# Editing a minibinder against ribonuclease Z

The binder covered two strands of ribonuclease Z from Nitrososphaerota, a neighbouring helix and the surrounding loops. The starting design was a 76-residue minibinder. All structures and binding outcomes here were computed, not measured.

Target: MQQGEEVVIENKSIKPSEVMGPNIPGKKIGVSGDTRPTKKLEVFFKNCDYLVFDSTYLDELKEKAIQTLHSTAKEAAVFAKNANVSNLILTHFSARYKDEKVLLDEAKTVHNSVIAANDQLKIDIV

Starting design: LPFDLELERFDQPLPSPRRRVLRSYYVIRPTAEARVRVEFPDAPRRLRGGERVTVEAEDAAGNRQTVTLRLPRLPQ

Folding the sequences together gives this model.
Amino acid sequence: MQQGEEVVIENKSIKPSEVMGPNIPGKKIGVSGDTRPTKKLEVFFKNCDYLVFDSTYLDELKEKAIQTLHSTAKEAAVFAKNANVSNLILTHFSARYKDEKVLLDEAKTVHNSVIAANDQLKIDIV
Amino acid sequence: LPFDLELERFDQPLPSPRRRVLRSYYVIRPTAEARVRVEFPDAPRRLRGGERVTVEAEDAAGNRQTVTLRLPRLPQ
């Protein structure tokens, strides 16, 4: 009858290869001012890692956004989703909104990675 | 040279009842992995136009590249 207490010391995970490709390009960043969303812009901003986009109004004021050539938070989020944007940064909020959280919350019903910009915004991207 | 900031610009006329308006749009991409800082010095909550956007990138070795973009001014 053999009773082996043995410590199996085999944590071998061979890491022989450094398979590093060529230089990896940095993150793709789209920047827009005040705008309406369009299909041509969806092509231009396609696959951005970050996109700064107009979110002047809540979608309840979509007619006003259209008349003034701005976008709603929902429209910005739909745009980002259609363009396959990873992170959406909302800008240019109407002064009628004392707390931009309402615009952020609306956009987040459509797109899951949304940041609300403010004056003197600094965004660090890696 | 450690890396560059690639910049693409697209200009698009937007219809307006009173006049044609051009909008400018930018895509920026460092040619290598870099930490990027995007700054909007005084982007007011209401639309004004003409604001600057500063993009600064820094790689792991501390090399830096900077570009300043101008957003189109809307008519008054």

Each trial edited the current lead, initially the starting design. Edited residues are the binder's, and their contact partners are the target's.

## Tyr25Phe

Tyr25 lay against target Ser32, Thr35, Leu41, Phe44 and Phe45, and hydrogen-bonded to Thr35. The variant was predicted to be neither stronger nor weaker, so the lead stood. Phenylalanine kept the packing without the hydrogen bond, suggesting that the ring mattered more than the hydroxyl.

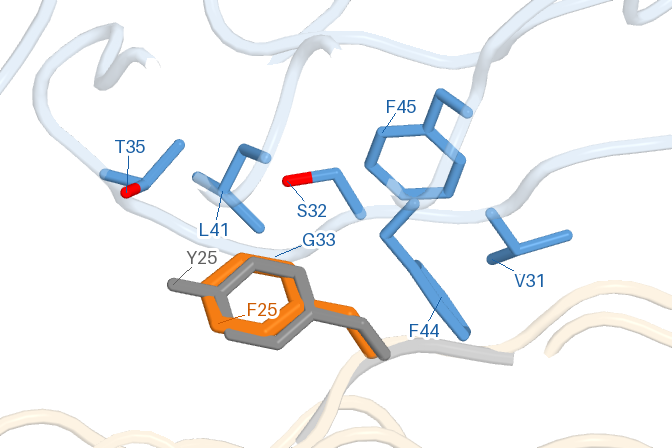
Tyr25Phe near Thr35, Leu41, Phe44 and Phe45, with the old side chain gray, the new one orange and target residues blue. Throughout, dashed lines are the polar contacts of just the one model drawn; some don't hold up in repeat predictions, and the text doesn't count them.

## Leu14Tyr

Leu14 grazed target Thr35. The edit probably left predicted binding just as tight and was not kept. Tyrosine reached target Leu69, apparently to little benefit.

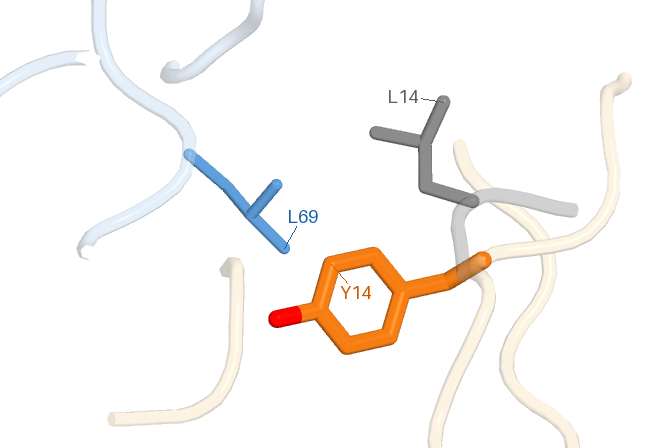
Leu14Tyr beside target Leu69.

## Arg29Trp, Arg35Leu, Arg46Ala

Arg29 rested on target Pro25 and Lys28 and hydrogen-bonded to the Gly26 backbone. Arg35 formed a salt bridge with Asp124, and Arg46 touched Ala95. In the model, the variant seemed to bind far less strongly than the current lead. Trp29 kept only Lys28, Leu35 met Asp124 without a complementary charge, and Ala46 touched His92. Lost polar contacts, including nearby backbone bonds, may explain the drop.

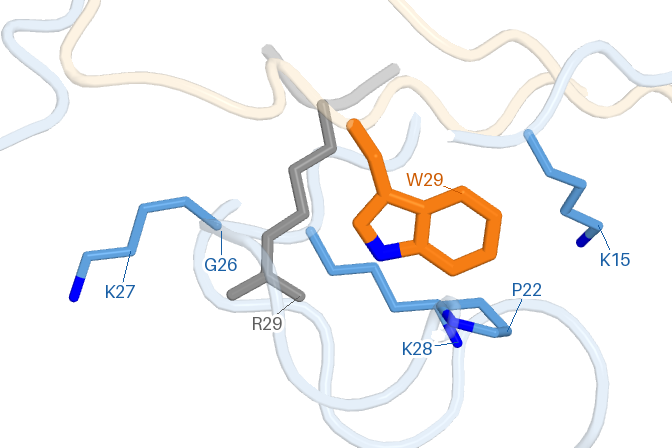
Arg29Trp near target Gly26, Lys27 and Lys28.

## Arg23Trp, Val27Tyr, Glu33Tyr

Arg23 hydrogen-bonded to the target's Asp34 backbone, Val27 sat against Lys28, Phe44 and Phe45, and Glu33 packed and paired backbones with Ile24. This variant was computed to be much the weaker binder. It had no reliable placement; the bulky rings may not have fitted.

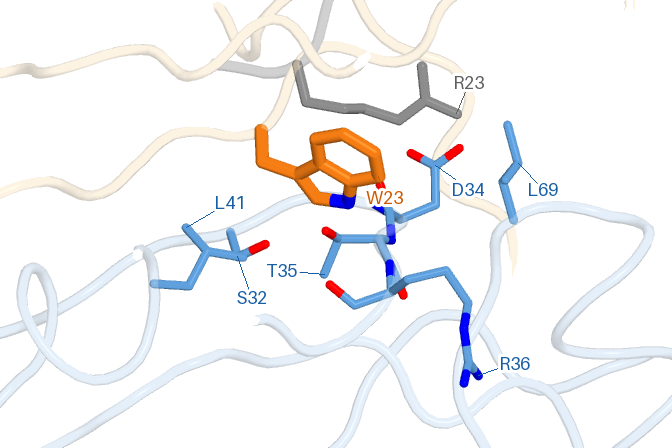
Arg23Trp near target Asp34, Thr35 and Arg36.

## Gln12Trp, Tyr26Leu, Val38Asp

Gln12 hydrogen-bonded to target Thr38, while Tyr26 and Val38 paired backbones with Val31 and Ile123. These edits probably left predicted binding far looser. No dependable complex emerged. Aspartate suits strands poorly, though its effect was not isolated.

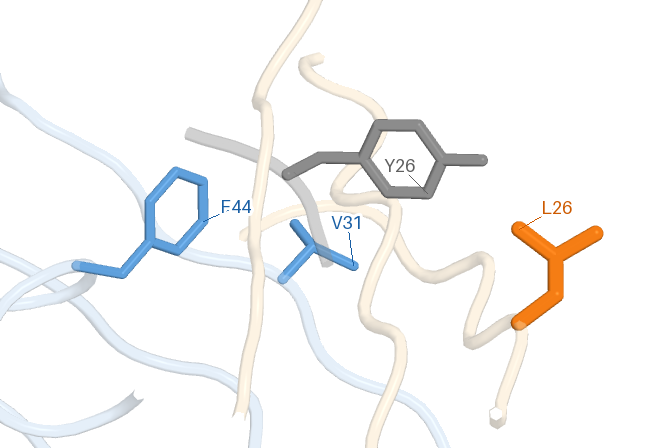
Tyr26Leu near target Val31 and Phe44.

## Pro15Glu, Tyr25Phe, Ala32Ser

Pro15 brushed target Leu69, Tyr25 occupied the patch around Phe44, and Ala32 paired backbones with Gly26. The modelled variant seemed to bind more strongly and became the current lead.

Glu15 still only brushed Leu69, Phe25 kept the packing, and Ser32 lost the backbone bond. Binder Ser16 and Arg19 gained hydrogen bonds to the target's Gln67 and Thr68 backbones, while binder Arg45 lost contacts. Removing proline may have let that strand settle, but no edit can be credited individually, and Tyr25Phe alone had been neutral.

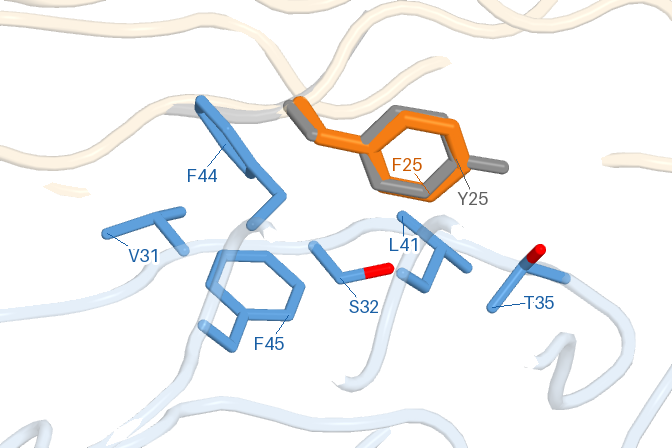
Tyr25Phe among target Thr35, Leu41, Phe44 and Phe45.

## Phe10Tyr, Arg29Met, Ser32Tyr

Phe10 lay on target Lys40, Leu41 and Phe44, Arg29 held the Pro25 to Lys28 stretch, and Ser32 skimmed Ile24 to Gly26. The variant was predicted to be by far the weaker binder. It could not be placed with confidence, leaving no contacts to explain why.

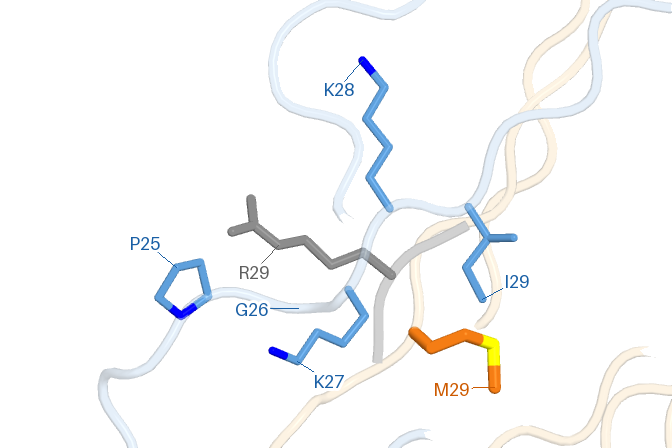
Arg29Met near target Pro25, Gly26 and Lys28.

## Glu15Ala, Ile28Trp, Ala34Asp

Glu15 grazed target Leu69, Ile28 paired backbones with Ile29, and Ala34 grazed Ile125 and Val126. Predicted binding was probably much looser after these edits. Ala15 and Asp34 made only light contact, while Trp28 kept the pairing and pressed on Ile29 and Val31. The binder shifted, perhaps to accommodate the ring, and its Arg29 lost Gly26 and approached the target's like-charged Lys28.

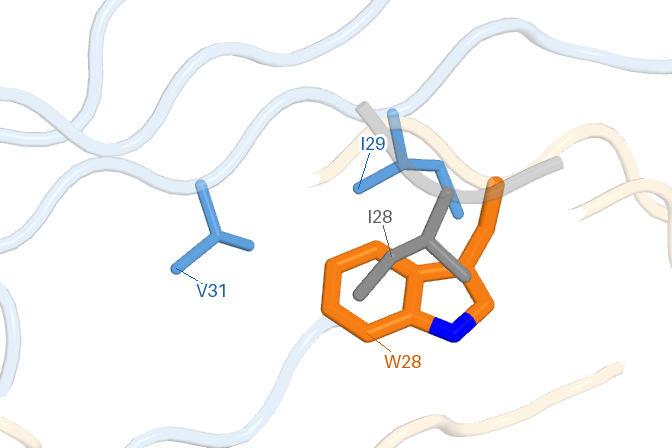
Ile28Trp beside target Ile29 and Val31.

## Ser16Leu

Ser16 touched target Gln67 and Leu69 and hydrogen-bonded to the Gln67 backbone. The variant seemed, by prediction, to bind about as strongly as the current lead, which stayed. Leucine made no lasting contact, so the serine's bond appeared dispensable.

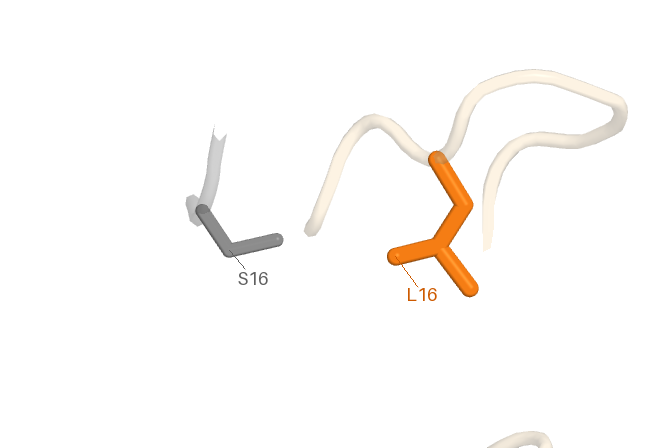
Ser16Leu, with no target residue close enough to draw.

## Val38Glu, Arg73His, Leu74Arg

Val38 paired backbones with target Ile123, and Arg73 brushed Asp34. Leu74 packed on Asp34 and Leu69, its backbone bonding to Asp34 and His70. This variant was modelled as a far weaker binder. Glu38 kept its pairing but brought charge into largely hydrophobic surroundings, His73 still brushed Asp34, and Arg74 lost the leucine's hold. The changes at 38 and 74 were both plausible causes.

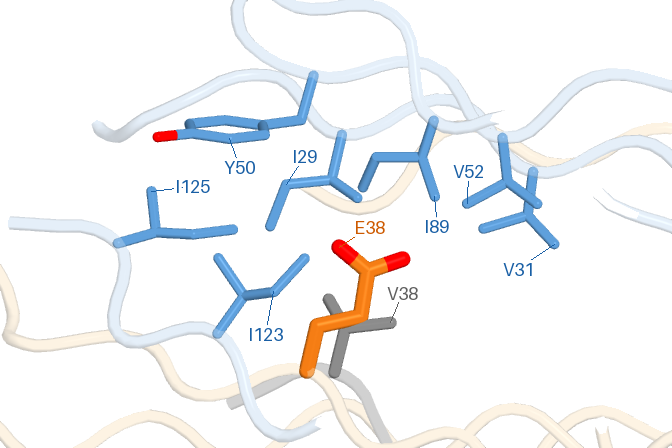
Val38Glu near target Ile29, Val52, Ile123 and Ile125.

## Gln12Asn

Gln12 touched and hydrogen-bonded to target Thr38. The edit probably left computed binding just as tight and was not retained. The shorter asparagine lost the bond, which perhaps mattered little or was offset by a new one from binder Glu51 to target His92.

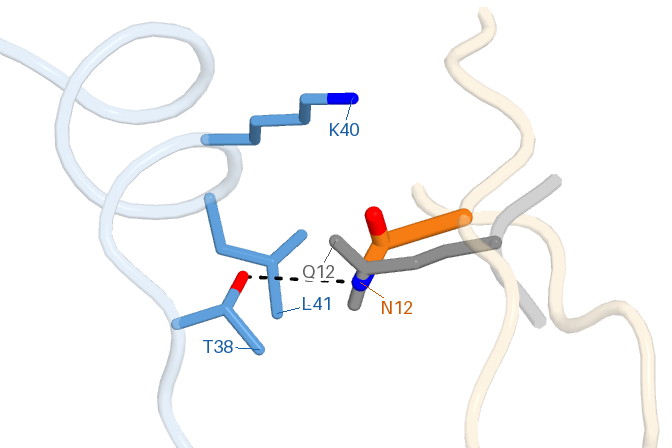
Gln12Asn near target Thr38, Lys40 and Leu41.

## Ile28Asp

Ile28 paired backbones with target Ile29. The variant seemed to bind far less strongly in the prediction. No convincing complex formed, likely because aspartate favors strands poorly and would put charge beside the target's hydrophobic Ile29 and Val31.

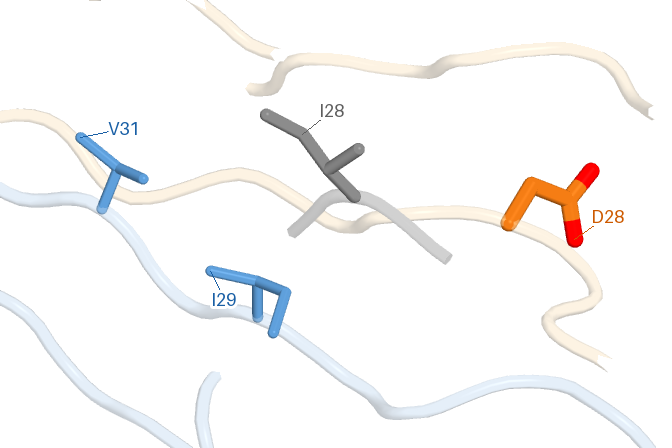
Ile28Asp beside target Ile29 and Val31.

## Glu39Asn

Glu39 rested against target Lys122. The variant was predicted to be neither stronger nor weaker, and the lead was unchanged. Asparagine only grazed Leu121 and Lys122, suggesting that the glutamate had contributed little.

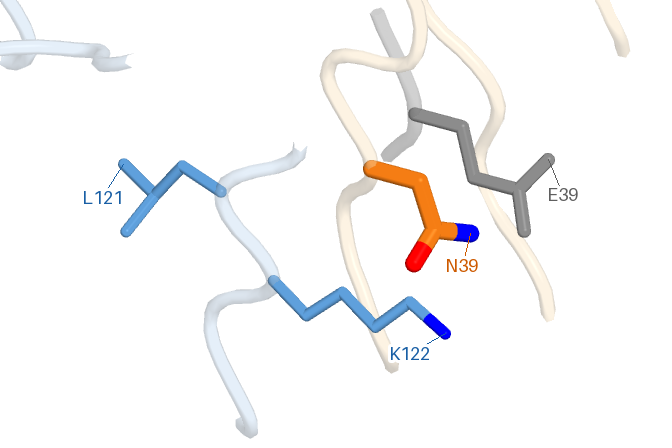
Glu39Asn near target Leu121 and Lys122.

## Phe25Trp, Arg29Thr, Leu74His

Phe25 filled the patch around target Phe44, Arg29 held Pro25, Gly26 and Lys28, and Leu74 contacted Asp34, Leu69 and His70. The edits probably left modelled binding less tight. Trp25 kept the packing and added a hydrogen bond to Ser32, and His74 bonded to the Asp34 and Leu69 backbones. Thr29 scarcely reached its loop, making it the likeliest, though unproven, cause.

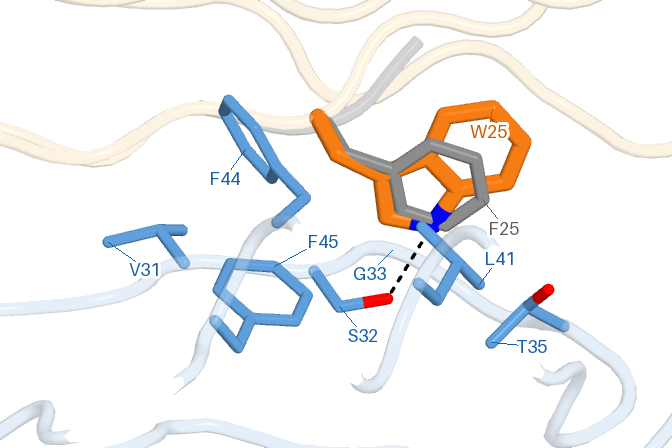
Phe25Trp among target Ser32, Leu41, Phe44 and Phe45.

## Phe40Met

Phe40 sat against target Val52, Ile89, Thr91 and Ala117. The variant seemed to bind more strongly in the model and became the current lead. Methionine gave up Ile89 but packed and paired backbones with Leu121. Binder Pro44 also gained target Phe93 and Asn118, and binder Glu51 bonded to His92. The flexible hydrophobic chain may have let the strand seat better than a rigid ring did.

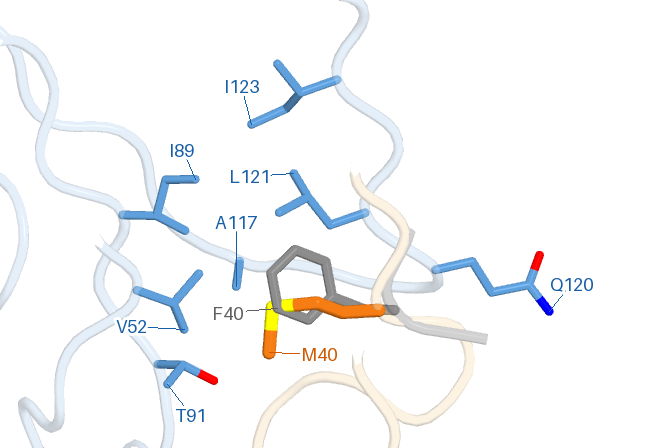
Phe40Met among target Val52, Thr91, Ala117 and Leu121.

## Phe10Leu, Glu33Met, Ala43Leu

Phe10 covered target Lys40, Leu41 and Phe44, Glu33 held Ile24, and Ala43 skimmed Asn118 to Gln120. The variant was computed to be much the weaker binder. Leu10 lost Leu41, and neither Met33 nor Leu43 kept a stable contact. Binder Arg29 and Pro30 also lost their bonds to target Gly26, suggesting that this edge had loosened.

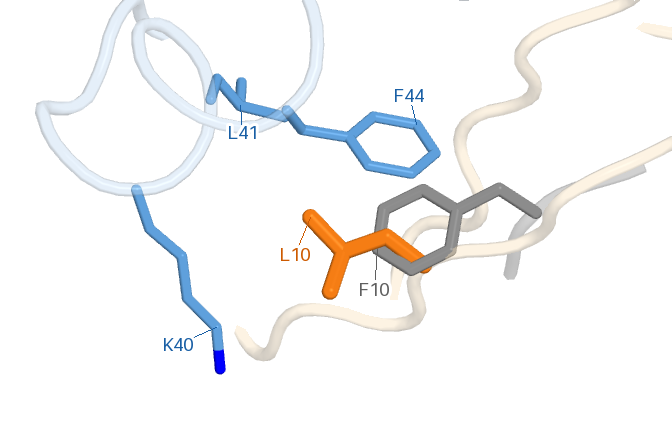
Phe10Leu near target Lys40, Leu41 and Phe44.

## Glu33Met, Val36Leu, Arg73Pro

Glu33 and Val36 packed and paired backbones with target Ile24 and Ile125, respectively. Arg73 touched His92 and formed a salt bridge with Asp34. These edits probably left predicted binding far looser. Leu36 kept its contacts, but Met33 and Pro73 lost theirs, and the binder shifted. Both Glu33Met variants lost the Arg29 bond to target Gly26, implicating that edit without isolating it.

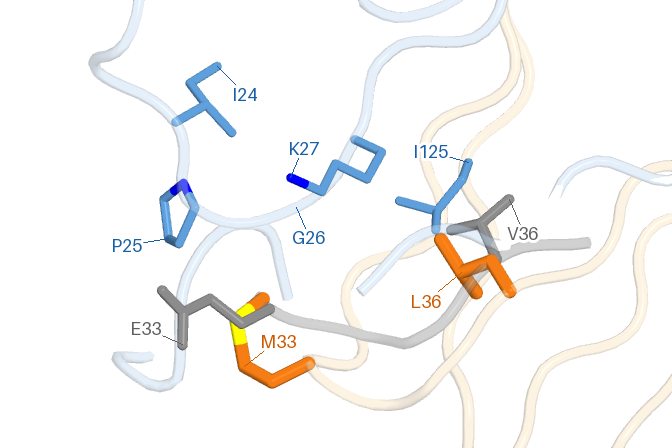
Val36Leu and Glu33Met near target Ile24, Gly26 and Ile125.

## What the predictions favor

The best design carried Pro15Glu, Tyr25Phe, Ala32Ser and Phe40Met. It was predicted to bind far better than the start, with a confidently modelled interface.

Final design: LPFDLELERFDQPLESPRRRVLRSFYVIRPTSEARVRVEMPDAPRRLRGGERVTVEAEDAAGNRQTVTLRLPRLPQ

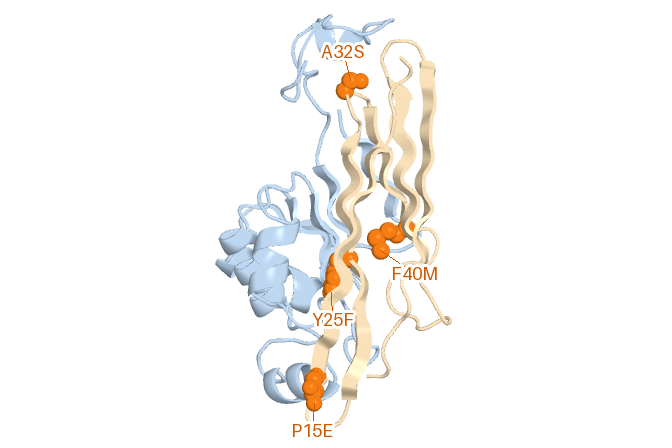
The final complex, target pale blue and binder pale orange, with side chains that differ from the start as orange spheres.

The predictions favored a binder that paired backbones with both target strands: positions 26 and 28 with Val31 and Ile29, and positions 36, 38 and 40 with Ile125, Ile123 and Leu121. Branched hydrophobic side chains suited 28 and 38, and methionine suited 40. Aromatic rings at 10 and 25 covered target Leu41 and Phe44, with no need for a hydroxyl at 25. Binder Arg29 and Glu33 held the target's Ile24 to Gly26 loop, while Arg73 and Leu74 held its Asp34. Positions 12, 14, 16 and 39 tolerated the single changes tried.

The clearest thing to avoid was aspartate at 28. Acids at 38, tryptophan at 28 and replacements of Arg29 or Glu33 also looked unfavorable, though they were only tried alongside other edits.